Mutational analysis of a minibinder against SepF

Target, cell division protein SepF (Terrabacteria group): MGLFKRKAKKKLEFTEYANYKGKDAKKRASLLTSFDRMEYMIVTDNSQETLFKICDTILAGKAVLANFDKLDARDANDMLAFISGVVYAKHGEVYKLDQKLFLFGRKEEYEDGSLYQYVEDTK

Starting minibinder, 63 residues: SLEEEYIMYADKYVKVYLDAKENHASKEEINKHIKHLEEMIEEKPQFAHTFINVIIMLKKLLQ

Structure prediction before any mutation:
């Protein structure tokens, strides 16, 4: 349990994300929520290039929903520790949404409430 | 715990990197941070990956 905020396990339903974003696209682009701007990433390896891409995306102001299913637990935990350090350096929060599915965001990405609503919806 | 220390060191030294980037730290200041992290690899080799990651980030600021 350690250093990560954890939620009850629930499978991520990617089709619902696509439908949600499509239905609200009629809003002006300047009205996109942090959830609408969120990037989903399937993490395929434990390389520095992959790690830095994740961290740079977070620091550029996009929440990241990272899927670590392709990595063993040790490699996933090593990446999680460093990425969590980046998030905490920006006063953000990390949520575990499923066994190997994590939400990373800076403080600013949580301010409009859309990410918190998503976390609640996965309970 | 070991995981808590990994996260603590990442938080600490990523802040050093972010401060150096945001404040346009001199090359001398950046190299001083790199040297300190190289010392940390020797002192705490169990966290070497964390320190190496930040060294690489700092070196990108020198480019």
């Amino acid at each position: 349990m350690g250093l990560f905020k954890r939620k009850a396990k629930k499978k991520l339903e990617f089709t619902e994300y696509a439908n949600y974003k499509g239905k609200d696209a009629k809003k002006r682009a300047s009205l996109l929520t942090s959830f609408d701007r969120m990037e989903y990433m399937i993490v395929t390896d434990n390389s520095q290039e992959t790690l830095f891409k994740i961290c740079d995306t977070i620091l550029a102001g996009k929440a990241v929903l990272a899927n670590f299913d392709k990595l063993d637990a040790r490699d996933a935990n090593d990446m999680l520790a460093f990425i969590s350090g980046v998030v905490y350096a920006k006063h953000g929060e990390v949520y575990k949404l499923d066994q190997k599915l994590f939400l990373f965001g800076r403080k600013e990405e949580y301010e409009d409430g859309s990410l918190y609503q998503y976390v609640e919806d996965t309970k | 715990s070991l995981e808590e220390e990994y996260i603590m060191y990442a938080d600490k030294y990523v802040k050093v990197y972010l401060d150096a980037k945001e404040n346009h730290a001199s090359k001398e200041e950046i190299n001083k941070h790199i040297k300190h992290l190289e010392e940390m690899i020797e002192e705490k080799p169990q966290f070497a990956h964390t320190f190496i990651n930040v060294i690489i980030m700092l070196k990108k600021l020198l480019q």

The site was a largely helical, hydrophobic surface of SepF. In the starting model, binder helix 1 ran along target A81, F82, S84, V86, Y88 and A89, reaching target L3 and F4 near one end and L59 and K90 near the other. Binder helix 3 lay against target Q48, F52 and F82. All structures and effects on binding described here were inferred by computation, and none was observed experimentally. Each trial introduced one or more mutations into the best binder so far, termed the baseline, and was judged against it.

Trial 1. E4K was predicted to destabilize the complex. Binder E4, in helix 1, had no persistent contact with the target, and the lysine variant could not be placed reliably on SepF. The mutation reversed a charge, but the contacts did not explain its cost. The starting design remained the baseline.

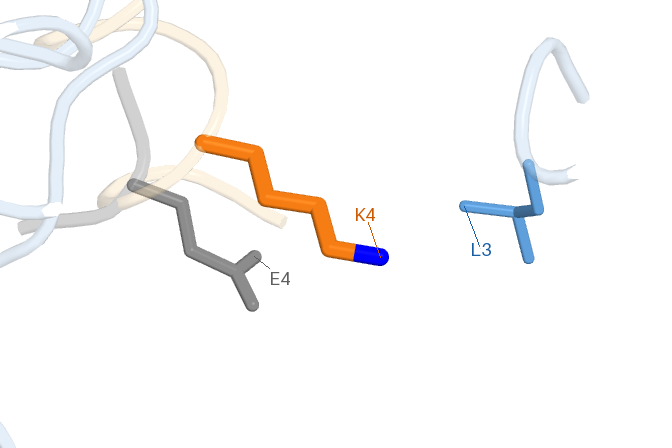
E4K near target L3, with the old side chain in gray, the new one in orange and target residues in blue. Dashes in these pictures mark polar contacts in a single prediction; only those that persist from model to model count as bonds in the text.

Trial 2. I7L was predicted to impair binding. Binder I7, in helix 1, was nestled among target L3, F4, A81, S84 and Y88, whereas the leucine variant had no well-defined binding mode. The two side chains share size and hydrophobicity but branch at different carbons, suggesting that shape mattered here. Isoleucine was retained.

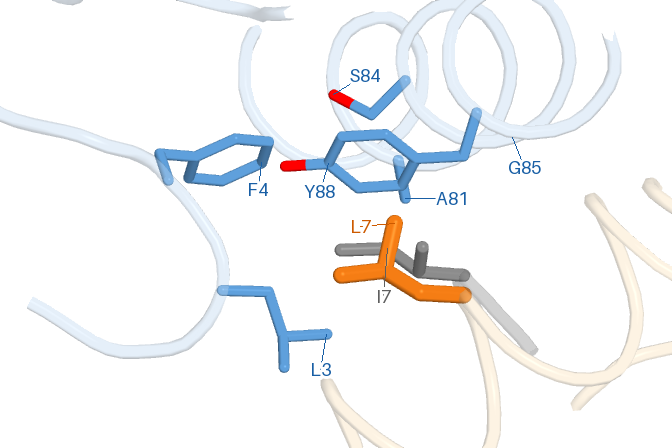
I7L, superimposed on the baseline pose, with target L3, F4, A81, S84, G85 and Y88.

Trial 3. The combination of E4W, I7Y and D11Q was predicted to be deleterious. In the baseline, binder E4 had no lasting partner, I7 occupied its mostly hydrophobic niche, and D11 rested against target Y88. The variant gave no dependable model of the complex and was discarded. Tyrosine may have been too large for position 7, but the three effects could not be separated.

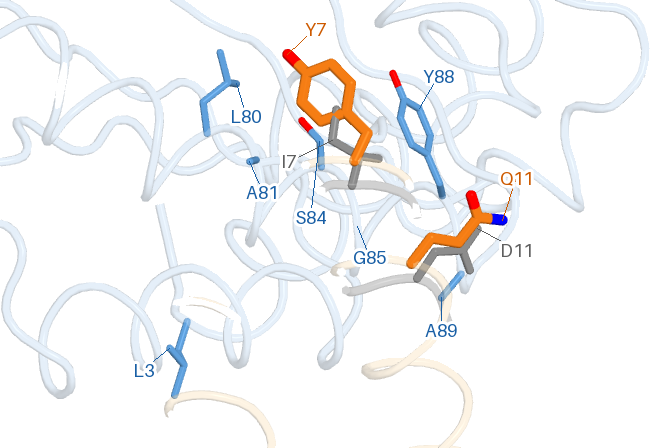
I7Y and D11Q with target L3, L80, A81, S84, G85, Y88 and A89.

Trial 4. Together, Y6R, A10Y and D11I were predicted to destabilize the complex. The original helix 1 residues had touched target A81, F82 and Y88, respectively, and after their replacement the binder's position was uncertain. An aromatic ring in place of the A10 methyl group could have crowded the interface, although this mutation was not tested alone. None of the three was kept.

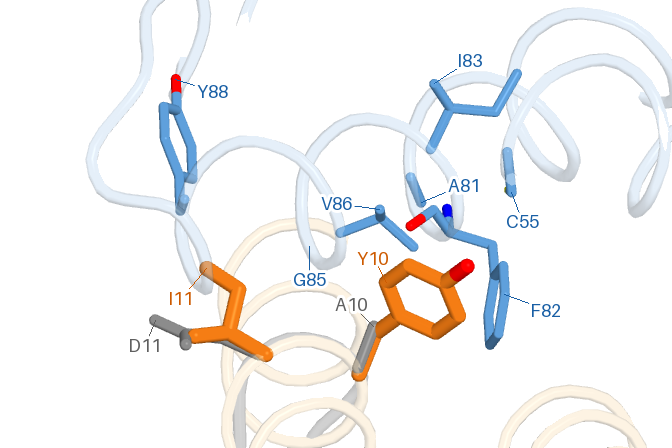
D11I and A10Y, superimposed on the baseline pose, with target residues including A81, F82, G85, V86 and Y88.

Trial 5. D11S was predicted to improve binding greatly. Binder D11 had lain against target Y88, while S11 sat against target G85. Because glycine has no side chain, it lets a small residue approach the helix backbone closely. Serine probably suited this spot and also avoided the cost of partly burying a carboxylate on an uncharged surface. The D11S variant became the baseline.

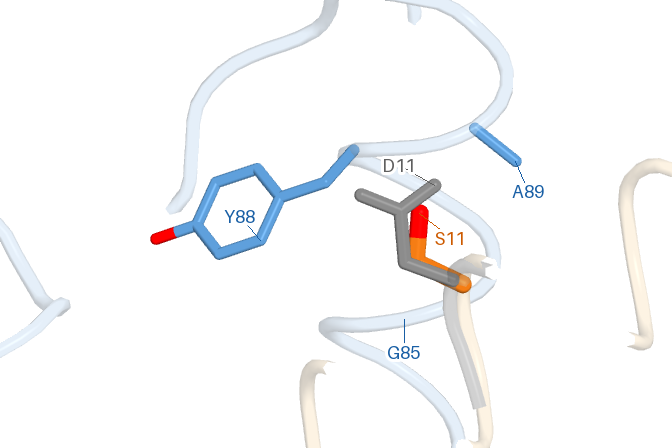
D11S with target G85, Y88 and A89.

Trial 6. K60W was predicted to be strongly deleterious. Binder K60, near the end of helix 3, only grazed target F52, whereas W60 packed against it. Added aromatic contact might have been expected to help, so the contacts did not account for this outcome. Lysine was retained.

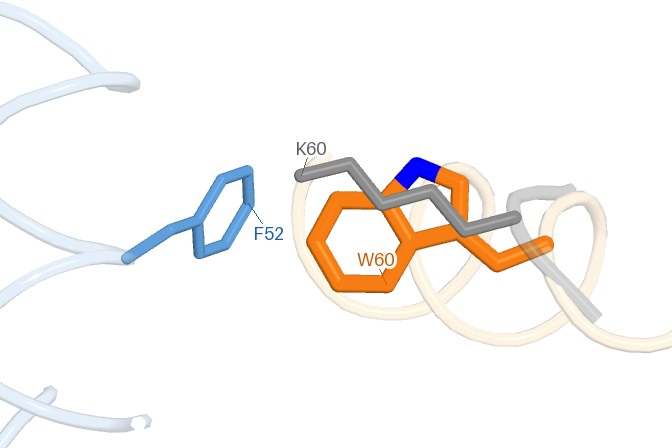
K60W with target F52.

Trial 7. The triple mutation E3W, A10Y and N53I was predicted to impair binding severely. In the baseline, binder E3 touched target M1 and hydrogen-bonded to its backbone, and binder A10 met target F82. Binder N53, in helix 3, hydrogen-bonded to target Q48 while lying against F52 and F82. No reliable arrangement emerged for the variant, which was dropped. The loss of those polar groups or the bulk at position 10 could have contributed.

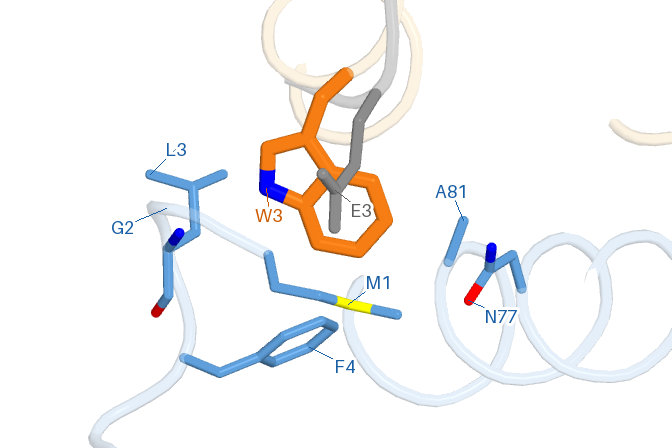
E3W, superimposed on the baseline pose, with target M1, G2, L3, F4, N77 and A81.

Trial 8. I7L, now in the presence of S11, was predicted to destabilize the complex markedly. Binder I7 still contacted target L3, F4, A81, S84 and Y88, and leucine again left the binding mode unresolved. The agreement with trial 2 supported a preference for the shape of isoleucine, which stayed in place.

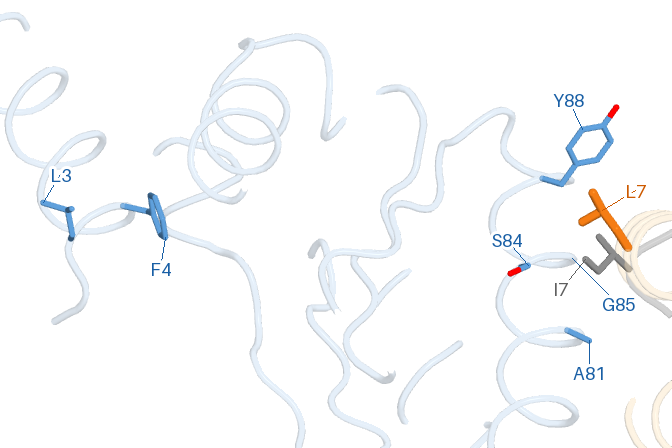
I7L with target L3, F4, A81, S84, G85 and Y88.

Trial 9. V14Y was predicted to be highly deleterious. Binder V14, in helix 1, fitted against a hydrophobic patch formed by target F82, V86 and A89. The tyrosine variant could not be positioned with confidence, plausibly because its long, rigid side chain did not fit between closely apposed helices. The baseline was unchanged.

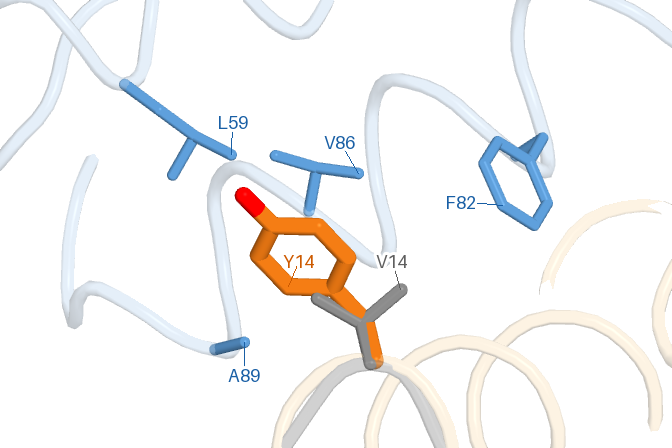
V14Y, superimposed on the baseline pose, with target L59, F82, V86 and A89.

Trial 10. A10V was predicted to impair binding substantially. Binder A10 had packed against target F82, but the valine model was too uncertain for contacts to be assigned. Even two extra methyl groups may have exceeded the available space, and valine also favors helices less than alanine does. The mutation was rejected.

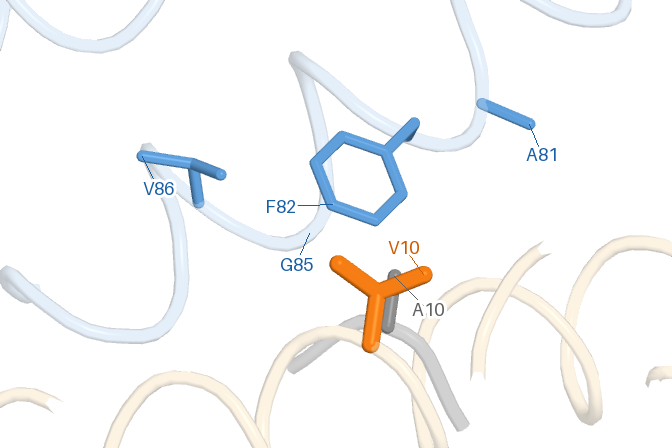
A10V with target A81, F82, G85 and V86.

Trial 11. H49Y was predicted to stabilize the complex greatly. Binder H49, in helix 3, had made no consistent target contact. Y49 reached target N46, L51, D78 and M79 and hydrogen-bonded to the N46 backbone. Elsewhere, binder Y6 gained packing and a hydrogen bond with target D78, and the backbone of binder Q46 formed a hydrogen bond with target R74. Binder A10, V14 and L18 loosened from target F82, A89 and L59, respectively. The larger ring probably covered a partly hydrophobic patch that histidine had left unused, outweighing those losses. H49Y joined D11S in the baseline.

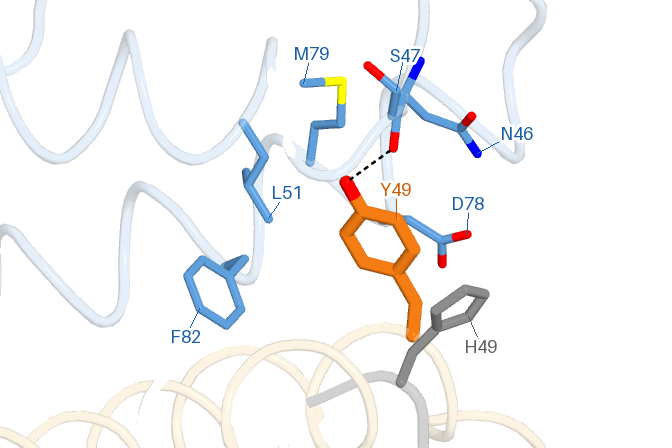
H49Y with target N46, S47, L51, D78, M79 and F82.

Trial 12. E3Q was predicted to be neutral. In this baseline, binder E3 had no stable partner, and Q3 only brushed target N77, L80 and A81. Such marginal contact was consistent with a peripheral position where removing the charge mattered little. The mutation was not adopted in this trial.

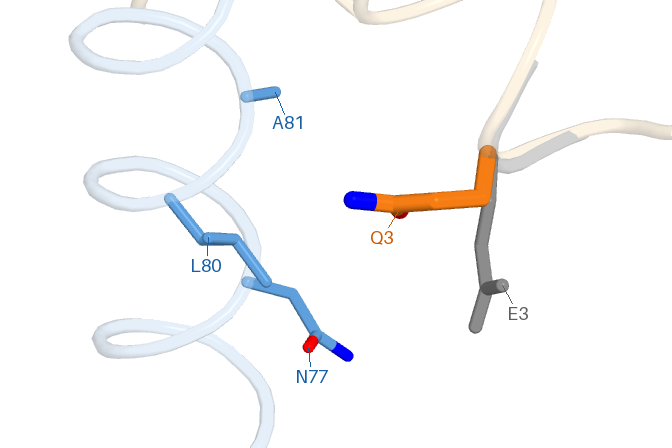
E3Q with target N77, L80 and A81.

Trial 13. I7T was predicted to be deleterious. Binder I7 had contacted target A81, S84 and Y88, of which T7 kept only Y88. Binder K15 also lost contact with target A89, and the hydrogen bond from the binder Q46 backbone to target R74 disappeared. Threonine shares the β-branch of isoleucine but is smaller and more polar. Together with the leucine results, this suggested that the position needed both nonpolar volume and a particular shape. I7 was kept.

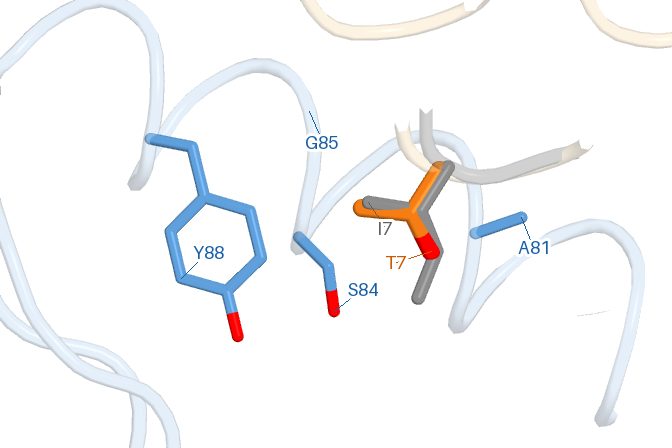
I7T with target A81, S84, G85 and Y88.

Trial 14. Repeated on the baseline containing Y49, A10V was predicted to destabilize the complex severely. Binder A10 lay at the edge of contact with target A81, F82 and G85, whereas V10 pressed against F82 and G85. Meanwhile, binder Y6 lost its packing and hydrogen bond with target D78, and binder V14 lost target F82. Valine appeared to act as a wedge, gaining local contact at the expense of the helical turns on either side. Alanine was retained.

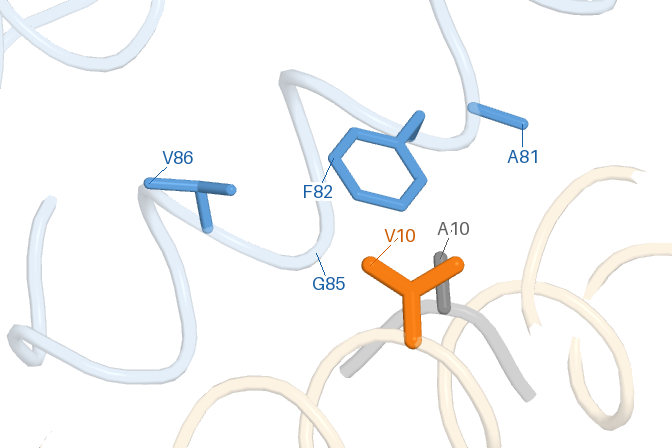
A10V with target A81, F82, G85 and V86.

Trial 15. L18I was predicted to impair binding. Binder L18, in helix 1, lightly touched target L59, A89 and K90, and I18 made similarly glancing contacts with V86, A89 and K90. Leucine may have offered better reach toward target L59 or a more stable helix, but such faint contacts gave no firm explanation. The mutation was not kept.

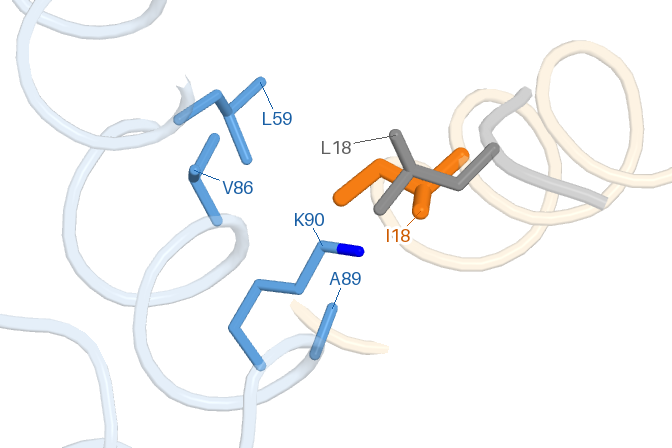
L18I with target L59, V86, A89 and K90.

Trial 16. In combination, E3Q, Y6K and I56V were predicted to be beneficial. Unlike E3, binder Q3 lay against target N77 and hydrogen-bonded to its backbone. Binder Y6 had touched target D78 and A81 and hydrogen-bonded to D78, whereas K6 formed a salt bridge with that aspartate. In helix 3, V56 preserved the contacts of I56 with target Q48 and F52. Binder A10, V14 and L18 regained their packing against target F82, A89 and L59, while binder Y49 lost its interactions with target N46 and binder Q46 lost its bond to target R74. Charge pairing and a closer seating of helix 1 may have provided the advantage. No single mutation could be credited, and E3Q alone had been predicted to be neutral. All three entered the baseline.

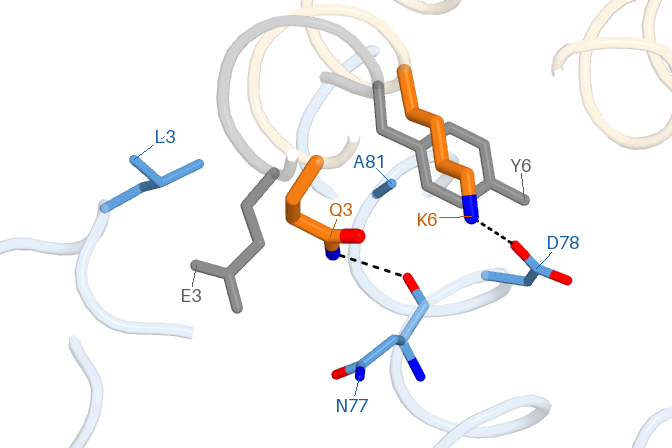
Y6K and E3Q with target L3, N77, D78 and A81.

Trial 17. K15S was predicted to leave binding essentially unchanged. Binder K15, in helix 1, rested on target A89, which the shorter serine scarcely reached. Neither that contact nor the positive charge appeared to contribute much, and the baseline kept its lysine.

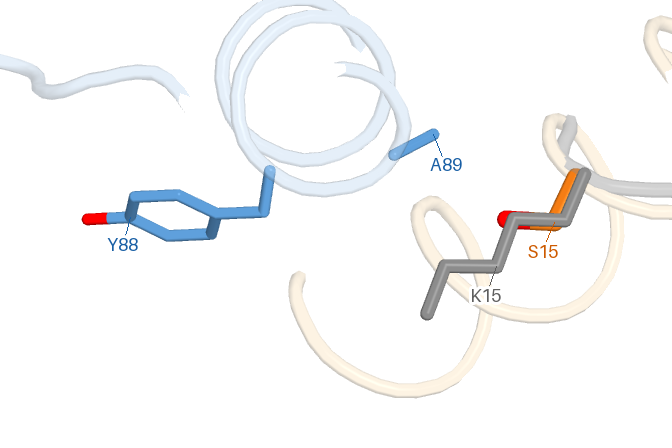
K15S with target Y88 and A89.

The best design overall was that of trial 16, carrying E3Q, Y6K, D11S, H49Y and I56V. It was predicted to bind far better than the starting design, and its interface was modelled with confidence.

Final minibinder: SLQEEKIMYASKYVKVYLDAKENHASKEEINKHIKHLEEMIEEKPQFAYTFINVIVMLKKLLQ

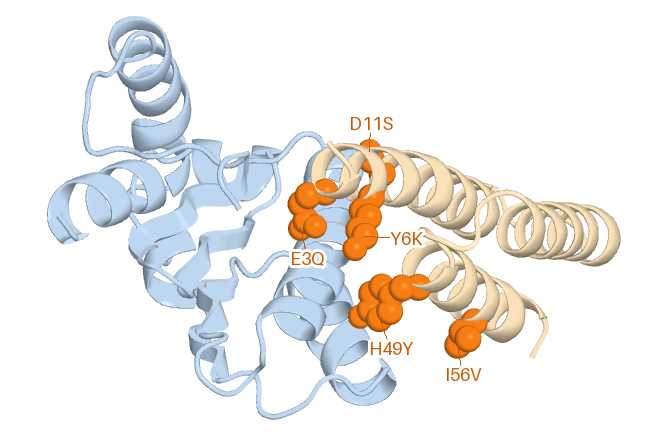
The final complex, with the target in pale blue, the binder in pale orange and side chains that differ from the start as orange spheres.

Overall, the predictions favored two binder helices fitted closely around target F82, which was contacted by binder A10, V14, T50, N53, V54 and M57. Along helix 1, they favored isoleucine at position 7 against target A81, S84 and Y88, alanine at 10, a small uncharged serine at 11 opposite target G85, a compact valine at 14 and leucine at 18. On helix 3, they favored tyrosine at 49 against target L51, D78 and M79, while binder N53, V56 and M57 covered target F52 and N53 hydrogen-bonded to target Q48. Glutamine at 3 near target N77, lysine at 6 facing target D78 and valine at 56 were supported only as a set. The predictions disfavored extra bulk at binder positions 10 and 14, leucine or threonine at 7, aspartate at 11, isoleucine at 18, lysine at 4 and tryptophan at 60.